Antibody Fv variants against a barstar domain-containing protein

A helical methionine, touched by both chains of the starting antibody, lay within the modelled site on this barstar (barnase inhibitor) domain-containing protein from Roseobacteraceae. All structures and outcomes below were computed, and none came from an assay.

Target sequence: MPGHFKVYAEHRLAFLKFSGAAHIDDCFEIVSALIASPEWCSEYAIFIDNSGVTTYTGDFEDLQRFCGHLTDTGAFENPRMDVVYYAPSDLSFGIARMTQQVLGPRFPFRIHVYRDAGPALAKLGLEGTDLAKCSTFA

Starting Fv: VH: QVQLQESGPGLVKPSQTLSLTCSFSGFSISAENVQVGWIRQPSGKGLEWLAHISYRGSKYYNPSLKSRLTISKDTSKNQVSLKITSVTAADTAVYFCAHSSQFLMWIDYWGQGTLVTVSS VL: DIQMTQSTSSLSASVGDRVTITCRASQSIEELLNWYQQKPGKAVKLLIYYASSLASGVPSRFSGSGSGTDYTLTISSLQQEDFATYFCQQSFLFRYTFGQGTKLEIK

A model of the two together, with the target as the first chain:
Amino acid sequence: MPGHFKVYAEHRLAFLKFSGAAHIDDCFEIVSALIASPEWCSEYAIFIDNSGVTTYTGDFEDLQRFCGHLTDTGAFENPRMDVVYYAPSDLSFGIARMTQQVLGPRFPFRIHVYRDAGPALAKLGLEGTDLAKCSTFA
Amino acid sequence: QVQLQESGPGLVKPSQTLSLTCSFSGFSISAENVQVGWIRQPSGKGLEWLAHISYRGSKYYNPSLKSRLTISKDTSKNQVSLKITSVTAADTAVYFCAHSSQFLMWIDYWGQGTLVTVSS
Amino acid sequence: DIQMTQSTSSLSASVGDRVTITCRASQSIEELLNWYQQKPGKAVKLLIYYASSLASGVPSRFSGSGSGTDYTLTISSLQQEDFATYFCQQSFLFRYTFGQGTKLEIK
């Protein structure tokens, strides 16, 4: 699986990272694992690092199936949740934007997409933290 | 290298179905992340997006026209087709096919366009 | 729908001039703004994507800038071959919308 996550309760954050050849089914799996994590709370922000993605298999219909999955979980109904993508390449940016377009109208949480790590971390107040050094540039 | 060539009827009578085909060379319409589709420009008016179809076969349509549009692809011929039912004079336009390689973030390549006139 | 407005329908300029063409969106589009060049009898050509990124094979005299609702295309030193119509287009929503175009005429 090209994706994994870690929950940072002290920052009220779930950090997700995808690498290599990604497929939409990887998103299904990582979300299910995140929801099952005892450390995660539905009020936490989500930071998604797509900088390592090199290929992607998926489209709008796959993302619509993913919306159905998220709806079925009931875990993504918080309007105060911020979801931040770090997506520096054209490919990673396109994936994040397609996701934002499909999910944005369906859910109350807010999706933000950045090409640069600094602004992405700053959106969540993480600029200058040890997390910023470990998660993005370590 | 990459070339897009529209083919259409030139003239269509009101209430009939307009059929367009775009032939592609220099890439496969099934190549990863590729979206192909149609944009039109009525005389003296702005450009209007009509539809796209993804490399996986997912279809998206302009909501204001969706009931009249059908987009399809034929991977063996490397072609994408558009049908517009129940045409009127308002459907008279130059029709362009379009290629996007980054999930519809921009249009990489356009065809030269084909004029379709709807007239009695 | 997001409306794209190019308030200037035509501009006249001389070879060597610096030319700017503006585009305004009816709402913030987060730099998801592209510029295209259309010449009579030729296929439309992508110039700038994501507000400021230069497309492959496009001369460096073309540049784009802007944020939020206000965007510009700049040609730093106008050349004879730059006579064309220029369109902006938003891709913030899947339903693309285009500006009406700005025709650049060389004096």

Residues were numbered sequentially along each chain. That methionine, target Met98, shared a helical stretch with Asp90, Phe93, Arg97 and Gln101, while a neighbouring patch presented Phe60 among the acidic Asp59, Glu61 and Asp62. Each mutant was built on and compared with the reference, the best design up to that point.

The light-chain mutation F92H replaced a CDR-L3 phenylalanine that rested against target Arg97 and hydrogen-bonded through its backbone to Gln101. In silico, F92H raised affinity, and the mutant became the reference. The histidine only grazed Gln101, but light-chain Glu30 and Leu32 gained contacts with target Arg97 and Gln101, respectively, and heavy-chain Met105 reached target Met98. The smaller ring may have let its neighbours settle closer.

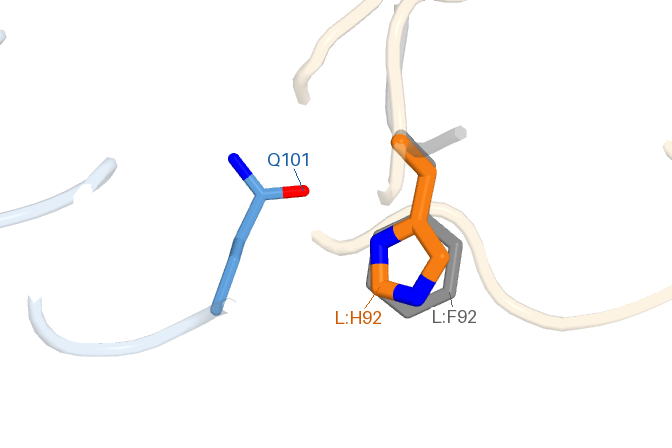
Light-chain F92H beside target Gln101, with the old side chain in gray, the new one in orange and the target in blue. These views use one predicted model apiece and draw its polar contacts as dashes; the text follows the consensus of the predictions, so the two can differ.

Heavy-chain R56Y exchanged a CDR-H2 arginine that formed a salt bridge with target Asp62. With R56Y, the modelled complex seemed far more loosely bound. No reliable pose emerged, but a neutral tyrosine presumably could not replace the positive charge facing the acidic patch.

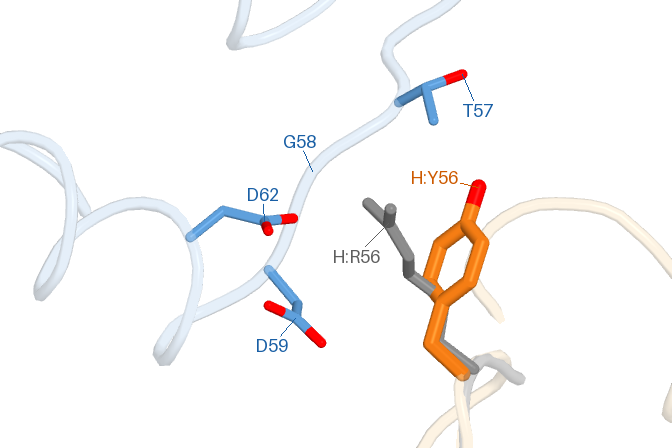
Heavy-chain R56Y overlaid on the reference pose, near target Asp59 and Asp62.

Heavy-chain L104W enlarged a CDR-H3 leucine that had no consistent target contact. The mutant's predicted affinity was much lower than that of the reference. Its placement was uncertain, and the contacts did not explain the loss.

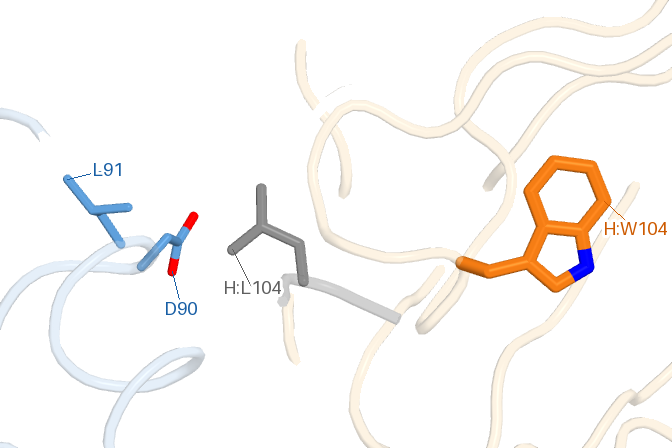
Heavy-chain L104W overlaid on the reference pose, near target Asp90 and Leu91.

Light-chain L93Y altered a CDR-L3 leucine whose backbone hydrogen-bonded to target Gln101. For this mutant, predicted binding went down. The complex could not be modelled with confidence, though a bulky ring might have disturbed the loop presenting that backbone.

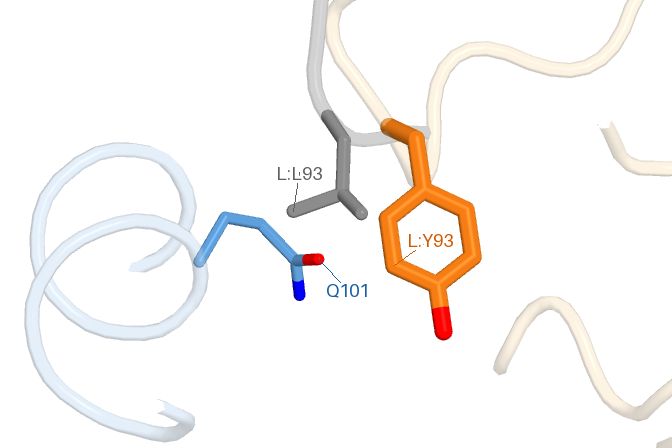
Light-chain L93Y beside target Gln101.

Heavy-chain S58R replaced a CDR-H2 serine that hydrogen-bonded to target Asp59 and lay against Glu61. The mutant was expected to bind more weakly than the reference. It had no dependable pose; arginine suited the nearby acids in charge but was perhaps too long for this position.

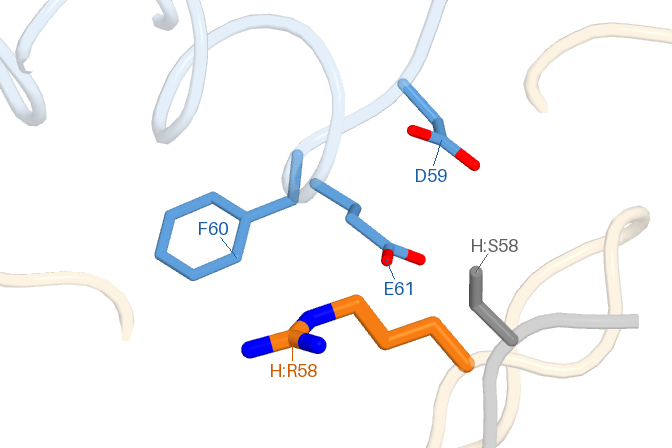
Heavy-chain S58R with target Asp59, Phe60 and Glu61.

Heavy-chain F103S removed a CDR-H3 ring that sat against target Leu91, Gly94 and Met98. Under F103S, the computed interface became far weaker. The new contacts were unresolved, but a small, polar serine probably could not cover this nonpolar face of the helix.

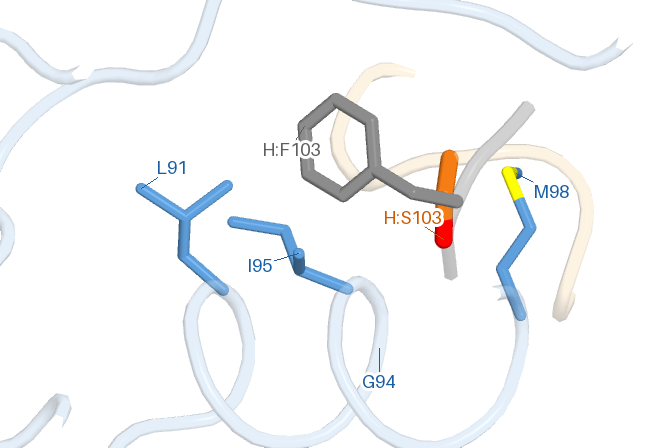
Heavy-chain F103S with target Leu91, Gly94, Ile95 and Met98.

Heavy-chain L104F placed phenylalanine at the CDR-H3 leucine that lacked a stable target partner. In silico, L104F lowered affinity sharply. Again no trustworthy pose was obtained. Together with the tryptophan result, this suggested that aromatic bulk here crowded the interface or reshaped the loop.

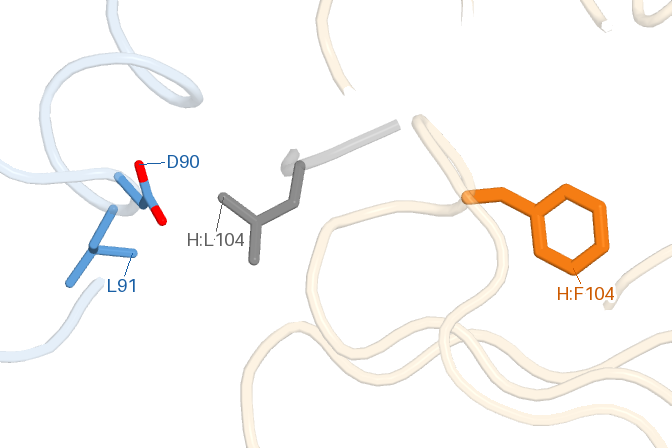
Heavy-chain L104F overlaid on the reference pose, near target Asp90 and Leu91.

Heavy-chain N33W changed a CDR-H1 asparagine that hydrogen-bonded to the backbone of target Tyr56. With N33W, the modelled complex seemed about as tightly bound, and the mutation was not retained. Tryptophan kept the bond and lay along target Tyr56 through Asp59, while heavy-chain Ser58 lost its packing against target Glu61. Wider contact apparently brought no net benefit.

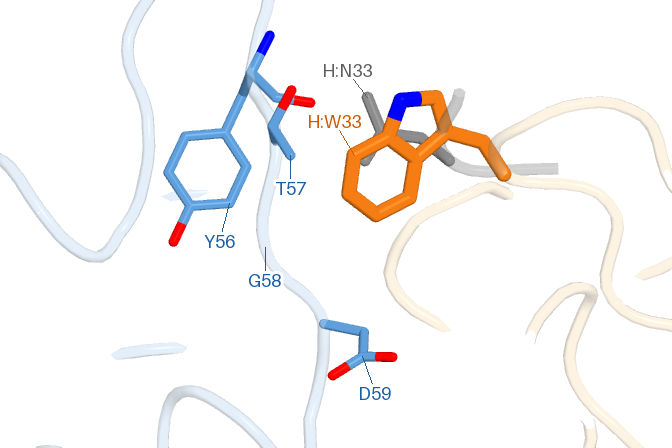
Heavy-chain N33W with target Tyr56, Thr57, Gly58 and Asp59.

Heavy-chain M105F replaced a CDR-H3 methionine that touched target Arg97 and Met98. The mutant's predicted affinity was much higher, and it became the reference, carrying light-chain F92H with it. Phenylalanine kept both contacts and added target Gly94 and Gln101, its flat ring perhaps fitting the space over the glycine. Light-chain Tyr50 also engaged target Asp90, and light-chain His92 met target Gln101, although some packing was lost elsewhere.

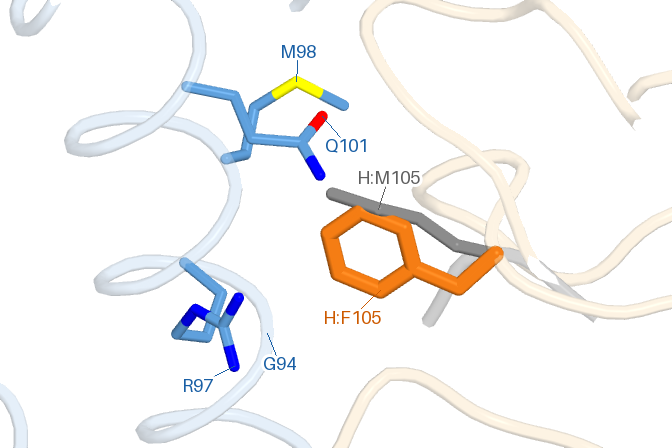
Heavy-chain M105F with target Gly94, Arg97, Met98 and Gln101.

Light-chain E30Y substituted a CDR-L1 glutamate that hydrogen-bonded to target Gln100 and, through its backbone, to Arg97. Here, predicted binding went down. Tyrosine leaned on target Gln100 and Gln101, and the pose shifted. Heavy-chain CDR-H1 gained contacts with target Thr54 and Thr55, but heavy-chain Arg56 lost its salt bridges to target Asp59 and Asp62, which plausibly cost more.

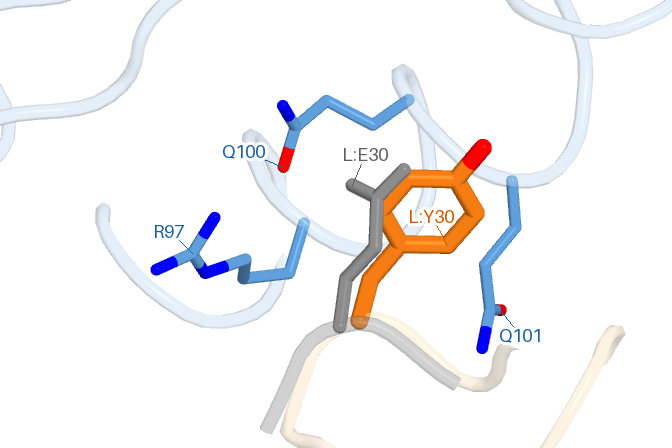
Light-chain E30Y with target Arg97, Gln100 and Gln101.

Heavy-chain F105L exchanged the ring spanning target Gly94, Arg97, Met98 and Gln101. The mutant was expected to bind far more weakly than the reference. Leucine retained only Arg97, and light-chain Tyr50 lost its hydrogen bond to the backbone of target Asp90. Leucine's particular shape may have fitted the helix poorly.

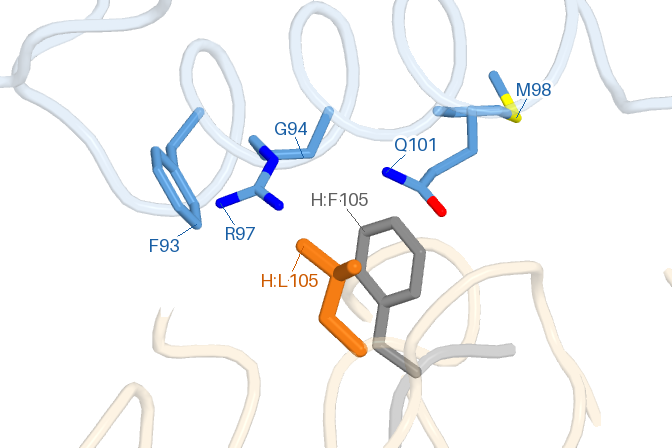
Heavy-chain F105L with target Phe93, Gly94, Arg97, Met98 and Gln101.

Light-chain L93H replaced the leucine that now lay against target Gln101 and Val102, besides making its backbone bond to Gln101. Under L93H, the computed interface became much weaker. Histidine touched and hydrogen-bonded to Gln101 but left Val102, and light-chain Tyr49 lost its hold on target Asp90. As with tyrosine, a ring seemed a poor substitute for the aliphatic side chain.

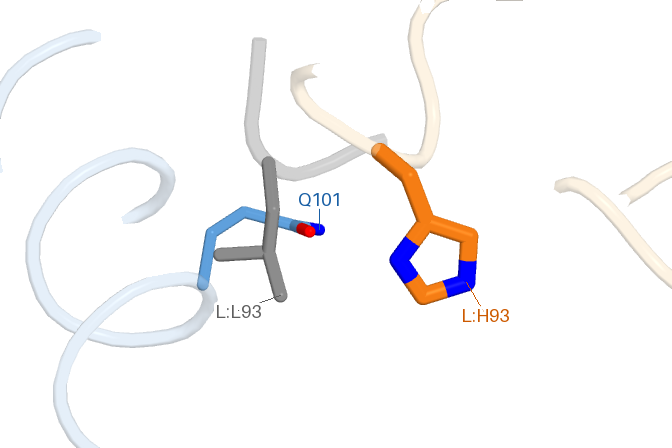
Light-chain L93H beside target Gln101.

Light-chain F94M changed a CDR-L3 phenylalanine that contacted target Phe60 and Met98. In silico, F94M raised affinity, and the mutation joined the reference. Methionine kept the same partners, possibly fitting them better through its flexibility. Polar contacts also rearranged: heavy-chain Tyr55 bonded to the backbone of target Gly58, heavy-chain Ser58 switched from target Glu61 to Asp59, and heavy-chain Arg56 lost its salt bridge to that aspartate.

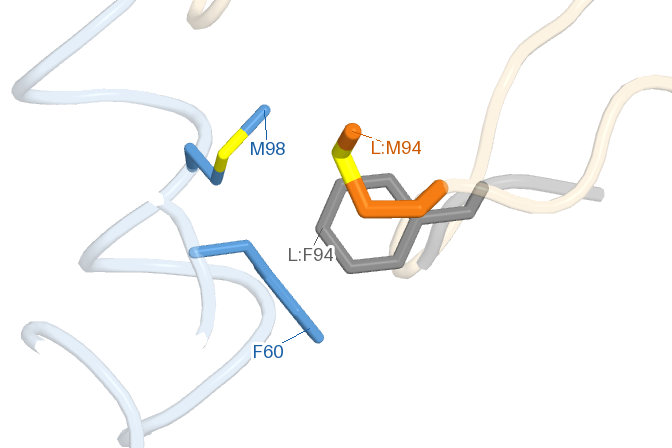
Light-chain F94M with target Phe60 and Met98.

Heavy-chain F105N put a small amide in place of the ring covering target Gly94, Arg97, Met98 and Gln101. With F105N, the modelled complex seemed about as tightly bound, and the reference was kept. Asparagine only brushed Gly94 and Met98, while heavy-chain Tyr60 gained a hydrogen bond to target Asp59. The contacts did not readily explain why asparagine was tolerated when leucine, in the preceding reference, was not.

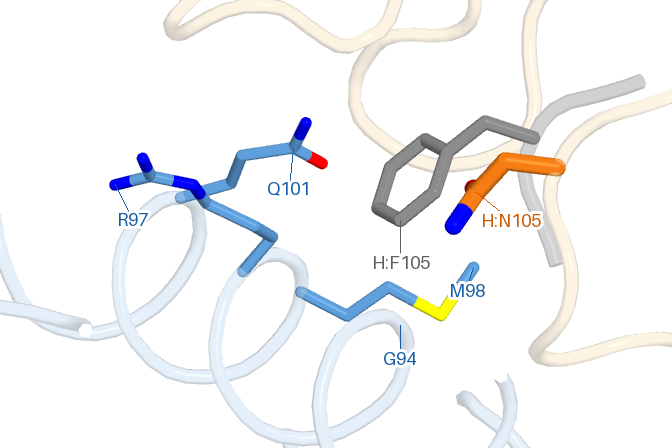
Heavy-chain F105N with target Gly94, Arg97, Met98 and Gln101.

The best design combined light-chain F92H and F94M with heavy-chain M105F. Its interface was modelled with confidence, and it was predicted to bind far better than the starting Fv.

Final Fv: VH: QVQLQESGPGLVKPSQTLSLTCSFSGFSISAENVQVGWIRQPSGKGLEWLAHISYRGSKYYNPSLKSRLTISKDTSKNQVSLKITSVTAADTAVYFCAHSSQFLFWIDYWGQGTLVTVSS VL: DIQMTQSTSSLSASVGDRVTITCRASQSIEELLNWYQQKPGKAVKLLIYYASSLASGVPSRFSGSGSGTDYTLTISSLQQEDFATYFCQQSHLMRYTFGQGTKLEIK

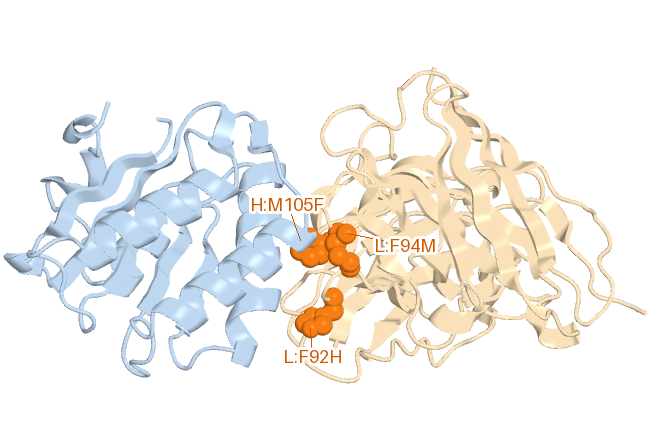
The final complex, with the target in pale blue, the antibody in pale orange and the mutated side chains as orange spheres.

Overall, the predictions favored nonpolar cover around target Met98 and Phe60, with charged and polar partners for the acidic patch. On the heavy chain, this meant a large hydrophobic ring at 103, arginine at 56 facing target Asp62, and a small hydrogen-bonding residue at 58. Heavy-chain position 105 favored phenylalanine over methionine or leucine, although asparagine did about as well. On the light chain, the preferred residues were histidine at 92 and leucine at 93 beside target Gln101, methionine at 94, and glutamate at 30 near target Arg97. The predictions disfavored tyrosine in place of either charged residue, arginine at heavy-chain 58, and aromatic rings at light-chain 93 or heavy-chain 104.